# Fitting a helical minibinder to an immunity repressor

The covered surface of the target, an immunity repressor from Nocardioidaceae, spanned several helices and their connecting loops. It combined numerous arginines with aromatic rings, prolines and small polar side chains. Against it lay a 70-residue binder of three helices. All structures and shifts in binding described here were computed, and none was checked by experiment.

Target sequence: MGASKIVNEQEVVGWFAEGKTYAWMSEEYLTKYNIETVPSLWGNFRRRRGLARRITRDDNLIPWFVQPQHRWAYPVAMLRSEARARSGMGNSENTDERLASWKQTLQAANAVVHYDPDTADGFYYVPRLPSDTDIIRQPRLKTTRRKAAD

Starting binder sequence: DEEERIRKILRKYKRYFEEVLNQSTKEERIDDLEELMEDMFEEAESNGLEKYYDVIEEFYQYYLKKVLSQ

Predicted structure:
């Protein structure tokens, strides 16, 4: 293999731990080292080192194994924003306003978020039951986080 | 103007998504698409463009279908 473009691997590990994006890393490499890079460089590094993706995870707010086609639906985007707020990471002012409005809508409807992977939309709102202690319907049984690789 | 700003973000991420389609396995392509989608959404949020979420999702679904079909 030709010369590695990665100058300092521990630096990059630190960037992933700080939650830097692929785009940020590429800009930093151009500025700091005058090295042009592409997103797949960073993806390959992350996978090679076994590093986690930086998306905010909250097993209580997003406990489902979400199918790829449902992963970016509006309800789960709002749940990710709520997880950020609860963890202290914060959201933009616009996101906080939309999150507050969304939560108020759920409260007014006395509804919680439910996920059904066998439906086209995946996510929908259902009437709250006494067992619903938060803003989602917890799955009855713990599900596998993801299937083994194909 | 907000519409122009979201179009600039979409053009930037189009190049990124096209690049990751060259990864050797479907699993790697999907993994990088998902990370880039997170990056694109976060960039839009930091620019106050959350109202374009449906546009961003449609953009991602287009590339996801490409990867799933080979």

Each step made two changes to the current lead, initially the starting binder, so no outcome can be assigned to one change alone.

## The aromatic patch and the rim

Step 1 made Q23E+Y53F. Binder Q23 had touched target S40 and hydrogen-bonded to N44, while binder Y53 lay against target W72, Y74 and A77 and bonded to the W72 backbone. Compared with the starting binder, the pair produced looser predicted binding. E23 exchanged the N44 bond for a salt bridge to target R47, and F53 kept no stable contact. The missing hydroxyl may have held that ring in place.

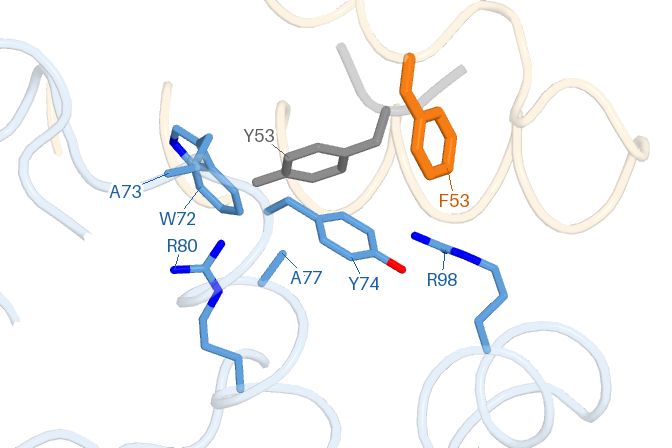
Y53F beside target W72, Y74 and A77, with the old side chain gray, the new one orange and target residues blue. In every panel, a dashed line is a polar contact in that particular model; only those that persist from model to model count as bonds in the text.

Step 2 tried G48E+E50K in a binder loop, where G48 grazed target N94 and E50 hydrogen-bonded to target S92, T95 and R98. Binding was expected to be on par with the current lead's, and the lead was retained. Neither new residue engaged the target. Either the loop mattered little, or new contacts from binder E38 to target R80 and binder F41 to target W72 compensated.

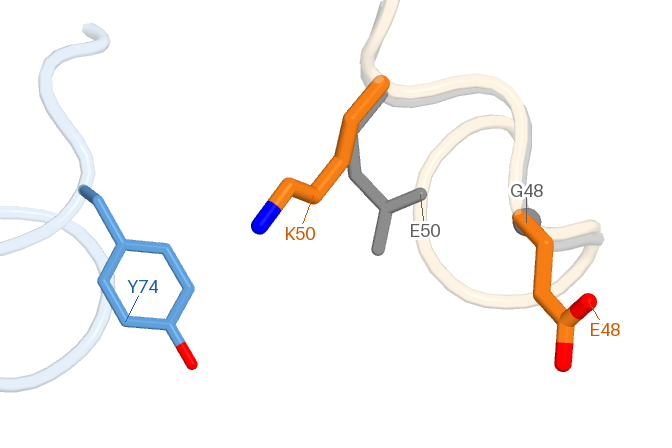
G48E+E50K near target Y74, with the old binder superimposed on the new pose.

## Backbone contacts and their neighbors

Step 3 introduced E19D+D39E. Binder E19 had hydrogen-bonded to target S40, and binder D39 to the backbone of target Y22, besides pairing with R54. The prediction was that binding would go up if these changes were applied, and the variant became the current lead. D19 preserved its predecessor's contacts. E39 gave up R54 but rested against target Y22 and bonded to the backbones of both Y22 and A23. Its extra methylene may have seated the carboxylate better at the start of that target helix.

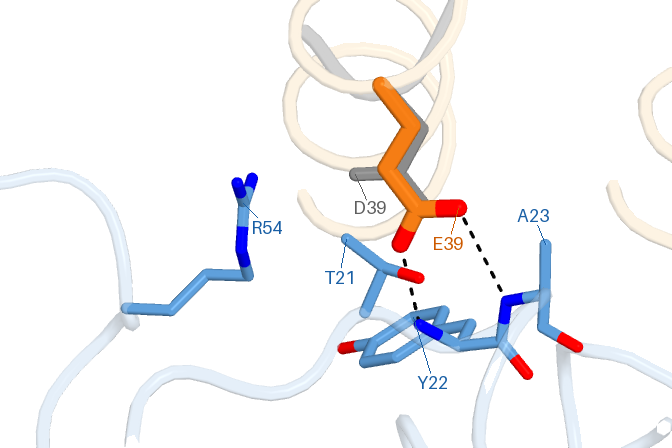
D39E among target T21, Y22, A23 and R54.

Step 4, E39S+E57Y, altered that same glutamate and binder E57, which lay against target W72. With these changes introduced, predicted affinity fell. Y57 still touched W72, but S39 retained only target T21. Serine was probably too short to make the two backbone bonds.

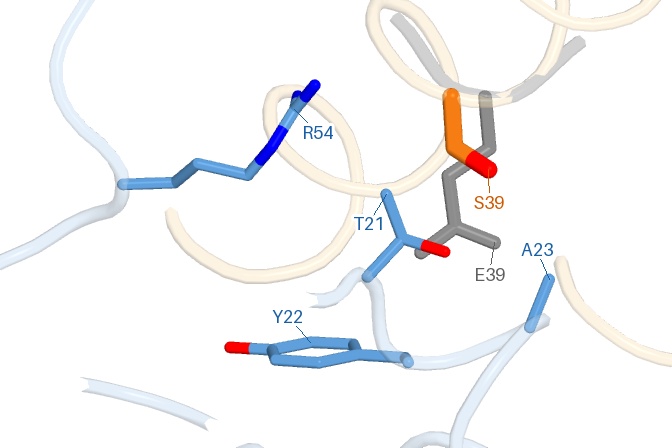
E39S beside target T21, Y22, A23 and R54.

Step 5 made E38P+E57D. Both binder glutamates had contacted target W72, and E38 also met target I55. In the model, the binder now held the target less firmly. P38 lost I55, and D57 only brushed W72. Proline may also have strained the second helix, since it cannot donate a backbone hydrogen bond.

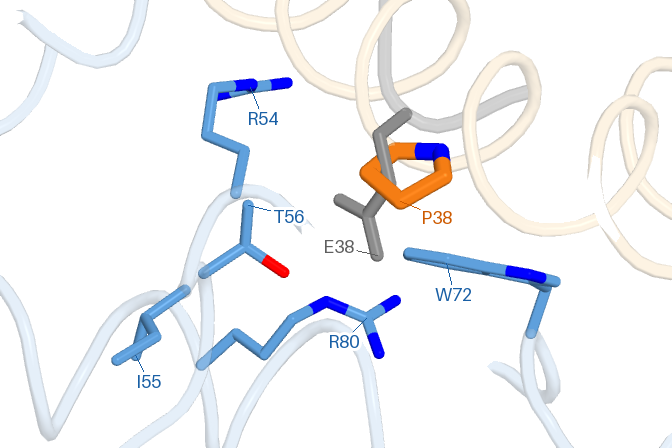
E38P with target R54, I55, W72 and R80.

Step 6 brought Y16F+E50D. Binder Y16 had rested on target A23 and P39, and binder E50 bonded to target S92 and T95. The variant's predicted grip tightened, and both changes were carried forward. F16 touched only P39, while D50 bonded to the side chain and backbone of T95. A plain aromatic ring suits proline's nonpolar surface, but the contacts did not clearly explain the gain.

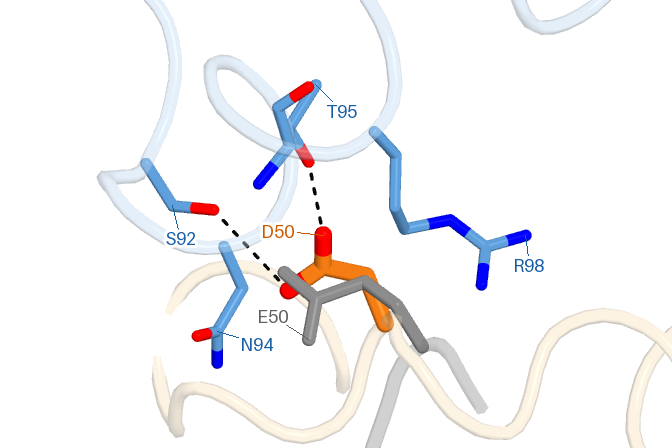
E50D near target S92, N94, T95 and R98.

## The third helix and the first loop

Step 7 tested I56L+Y60F. Binder I56 had no lasting target contact, whereas binder Y60 leaned on target W72 and bonded to the P68 backbone. Relative to the current lead, the pair produced looser modelled binding. L56 stayed out of contact, and F60 kept W72 but lacked the hydroxyl for P68. Binder Q61 also lost its bond to target Q69, suggesting a less secure third helix.

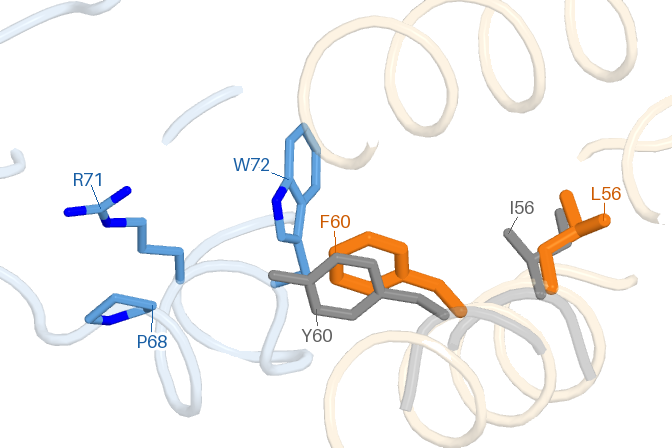
I56L+Y60F with target P68, R71 and W72.

Step 8 made D31E+Y53W. Binder D31 had formed salt bridges with target R46, R47 and R53, and binder Y53 occupied the patch around target W72. Binding was expected to be far weaker than the current lead's. E31 lost the bridge to R53, though it still touched that residue, and W53 found no stable partner. The indole was perhaps too bulky, and the longer acid less well centered among the arginines.

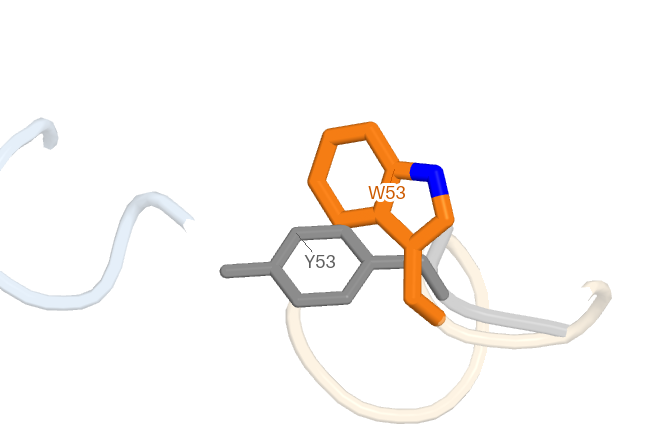
Y53W, with the old binder superimposed on the new pose and no target residue near enough to draw.

Step 9, S24P+S46K, replaced two binder serines that made no persistent contact. If these changes were applied, the calculation indicated, binding would go down sharply. The binder shifted, P24 grazed target R98, and K46 remained unengaged. Bonds to target T95, P68 and Q69 disappeared. Proline may have reshaped the first loop, or lysine may have been unwelcome near so basic a surface.

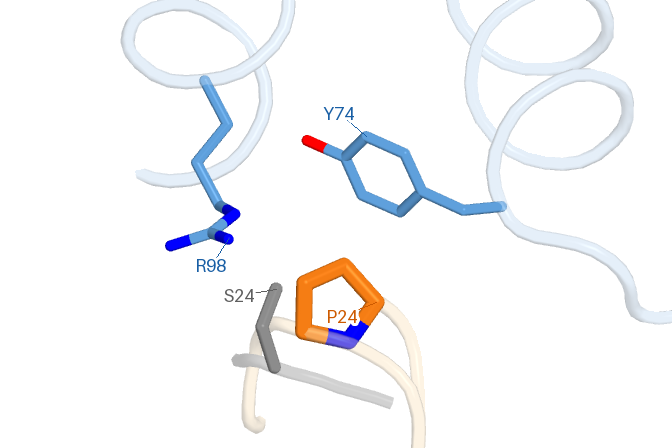
S24P near target Y74 and R98, with the old binder overlaid on the new pose.

Step 10 combined Q23F+E39D. Binder Q23 had bonded to target N44, and binder E39 to the backbone of target Y22 and A23. With the pair introduced, computed affinity fell. F23 moved onto target V38, and binder D19 lost its bonds to target S40. D39 no longer packed against Y22 but kept both backbone bonds and paired with target R54, so the lost polar contacts around S40 and N44 may have contributed.

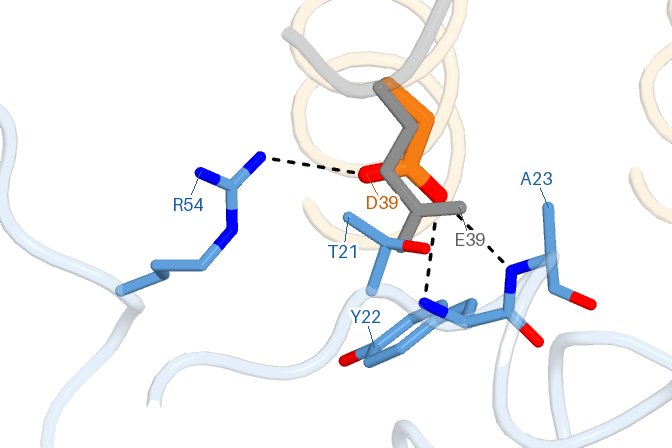
E39D among target T21, Y22, A23 and R54.

Step 11 introduced Q61D+L64F. Binder Q61 had bonded to the backbone of target Q69, and binder L64 covered target P68 and Q69. The altered binder was predicted to hold the target much less firmly. D61 lost contact, F64 kept only P68, and binder Y60 lost its backbone bond. A short acid and a rigid ring probably fitted this edge less well than the amide and leucine had.

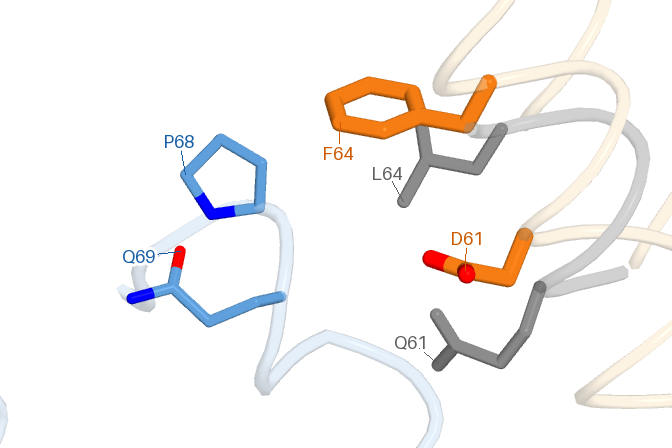
Q61D+L64F opposite target P68 and Q69.

## The arginine-rich face

Step 12 made E34D+D54E. Binder E34 had paired with target R71, while binder D54 had no regular partner. The modelled grip neither tightened nor loosened, and the current lead stayed. D34 preserved the salt bridge and added a hydrogen bond to target W72, and E54 remained free. Lost contacts from binder F41 and Y60 may have offset the additions.

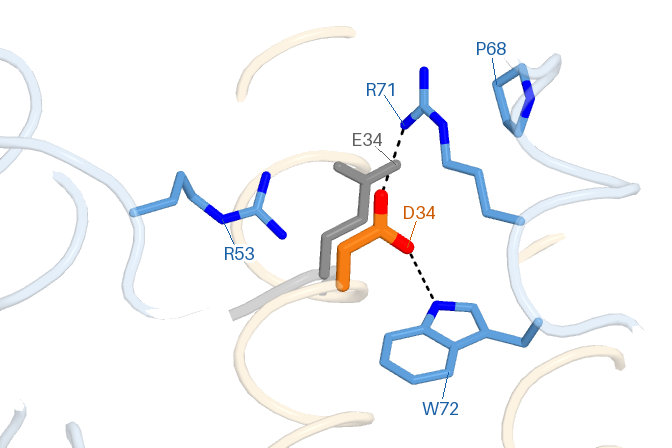
E34D with target R53, P68, R71 and W72.

Step 13, E28A+E34D, again shortened the partner of target R71 and also trimmed binder E28, which lay against target R47. Compared with the current lead, it produced equivalent predicted binding and was not adopted. A28 still touched R47, and D34 bridged to target R53 and R71, although some contacts with target W72 and R80 lapsed. Binder position 28 apparently had little need of a charge.

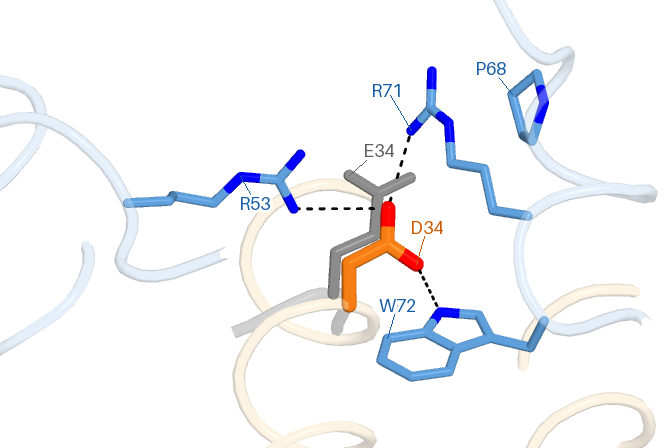
E34D, as paired with E28A, near target R53, P68, R71 and W72.

Step 14 tested D31G+E45L. Binder D31 had engaged target R46, R47 and R53, and binder E45 touched target S92 and bonded to T95. This variant was expected to bind more weakly than the current lead. The binder moved, leaving G31 only grazing R53, while L45 settled against target M78 and R98. That packing probably could not repay the lost salt bridges.

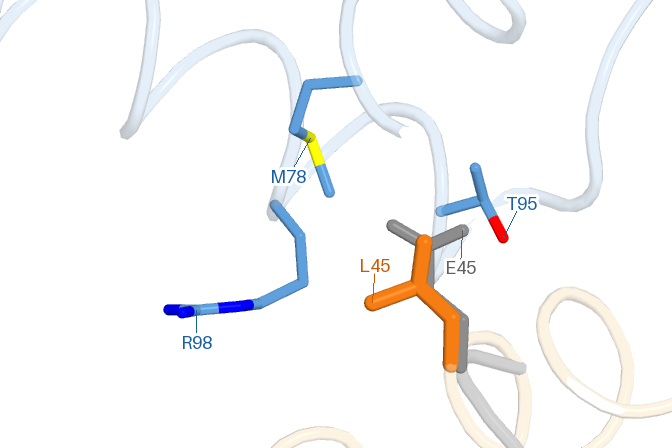
E45L near target M78, T95 and R98, with the old binder overlaid on the new pose.

## The first helix and the adjoining acids

Step 15 made F16R+L64Y. Binder F16 had rested on target P39, and binder L64 on target P68 and Q69. Binding was predicted to go down steeply if both were applied. R16 reached target A23 as well as P39, but Y64 lost Q69, and binder Y53 and E57 stopped packing against target W72. As in step 11, a ring seemed to fit position 64 poorly, and the added positive charge may also have hurt.

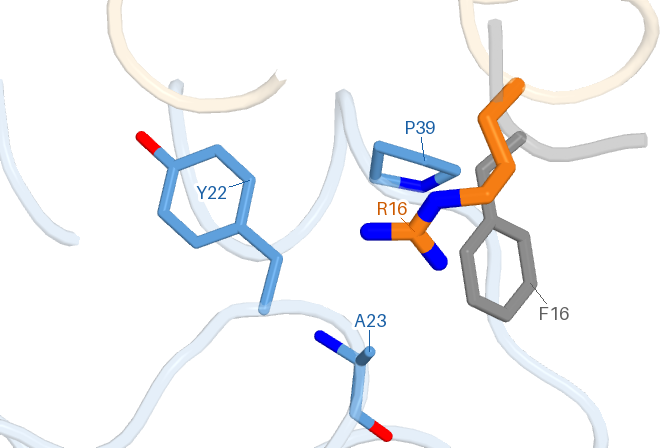
F16R beside target Y22, A23 and P39.

Step 16 tried D32M+K51N. Binder D32 had formed a salt bridge with target R47, and binder K51 scarcely reached target R98. With these changes introduced, predicted affinity fell greatly. The variant could not be placed reliably, so its contacts were unknown. Removing an acid beside the target's arginines was a plausible cause.

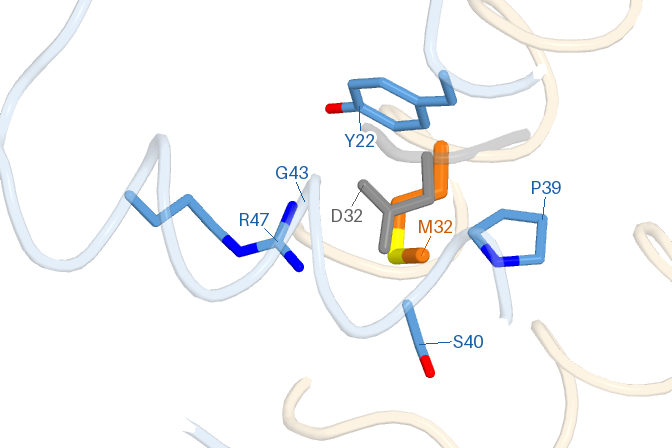
D32M near target Y22, P39, S40 and R47, with the variant placed on the earlier design's pose.

Step 17, K12R+D31N, changed binder K12, which had no settled contact, and binder D31, the partner of target R46, R47 and R53. The modelled binder held the target far less firmly. Its position shifted, and R12 stayed unengaged. N31 hydrogen-bonded to R46 and R47 but could form no salt bridges. Because asparagine closely matches aspartate in size, the result pointed to a need for charge.

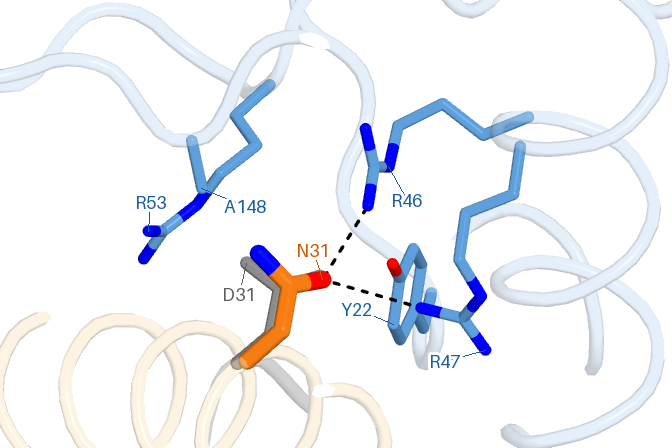
D31N among target Y22, R46, R47 and R53.

Step 18 combined D19N+Y53D. Binder D19 had touched target V38 and P39 and bonded to S40, while binder Y53 sat against target W72, Y74 and A77. The predicted grip loosened drastically, and no dependable arrangement of the complex emerged. Aspartate presumably could not replace the tyrosine's broad ring, and a neutral amide might have accepted the S40 bonds less well.

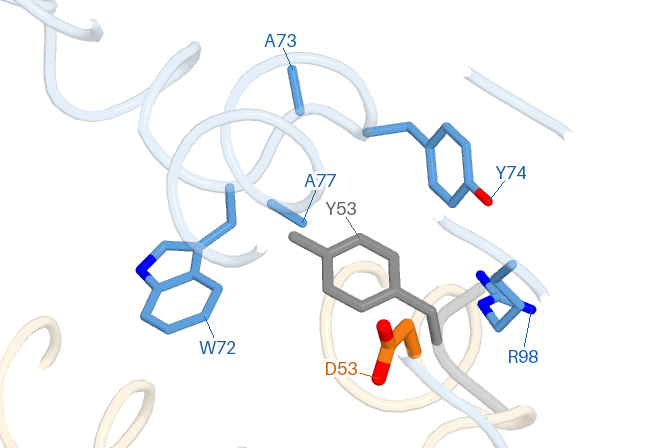
Y53D near target W72, Y74 and A77, with the variant placed on the earlier design's pose.

Step 19 made F16Y+S46K. Binder F16 had lain against target P39, and binder S46 had no consistent partner. Against the current lead, the pair produced looser computed binding. Y16 still met P39 and K46 made no lasting contact, so the contacts offered little explanation. Either the restored hydroxyl or the extra positive charge could have been responsible.

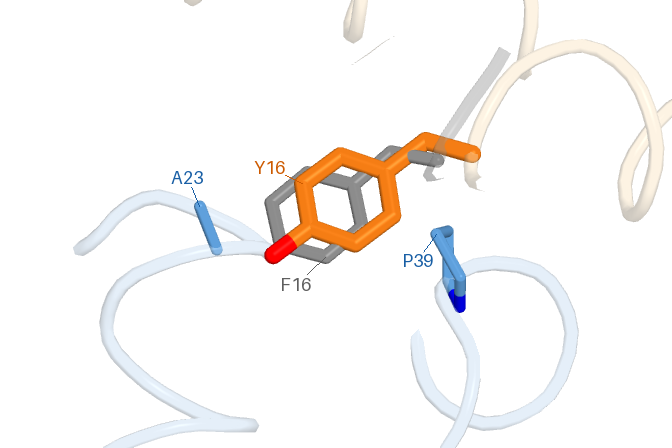
F16Y beside target A23 and P39.

## The whole interface

The best design was the lead from step 6, carrying Y16F+E19D+D39E+E50D. It was predicted to bind far better than the starting binder, with a confidently modelled interface.

Final binder sequence: DEEERIRKILRKYKRFFEDVLNQSTKEERIDDLEELMEEMFEEAESNGLDKYYDVIEEFYQYYLKKVLSQ

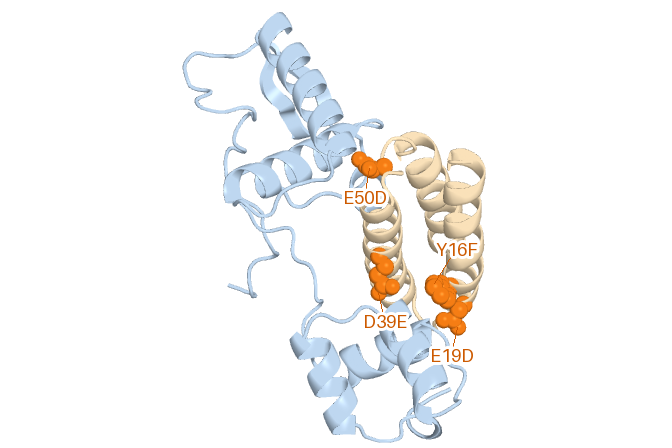
The final complex, with the target pale blue, the binder pale orange and the side chains that differ from the start as orange spheres.

The predictions favored an acidic second helix facing the target's arginines, especially aspartate at binder position 31 and an acid at 32. Around target W72, P68 and Q69, they favored binder tyrosines at 53 and 60, which combined ring packing with backbone hydrogen bonds, supported by glutamine at 61 and leucine at 64. Two pairs refined the fit: binder D19 and E39, facing target S40 and the Y22 and A23 backbone, and binder F16 and D50, facing target P39 and T95. Binder positions 28, 48 and 54 appeared tolerant, as did 50 in the starting design, and 34 accepted either acid.

Within the limits of paired changes, the predictions argued against neutralizing binder positions 31 or 32, replacing either tyrosine or Q23, shrinking 39 to serine, or placing a ring at 64. They also disfavored proline at 24 or 38 and positive charge at 16 or 46.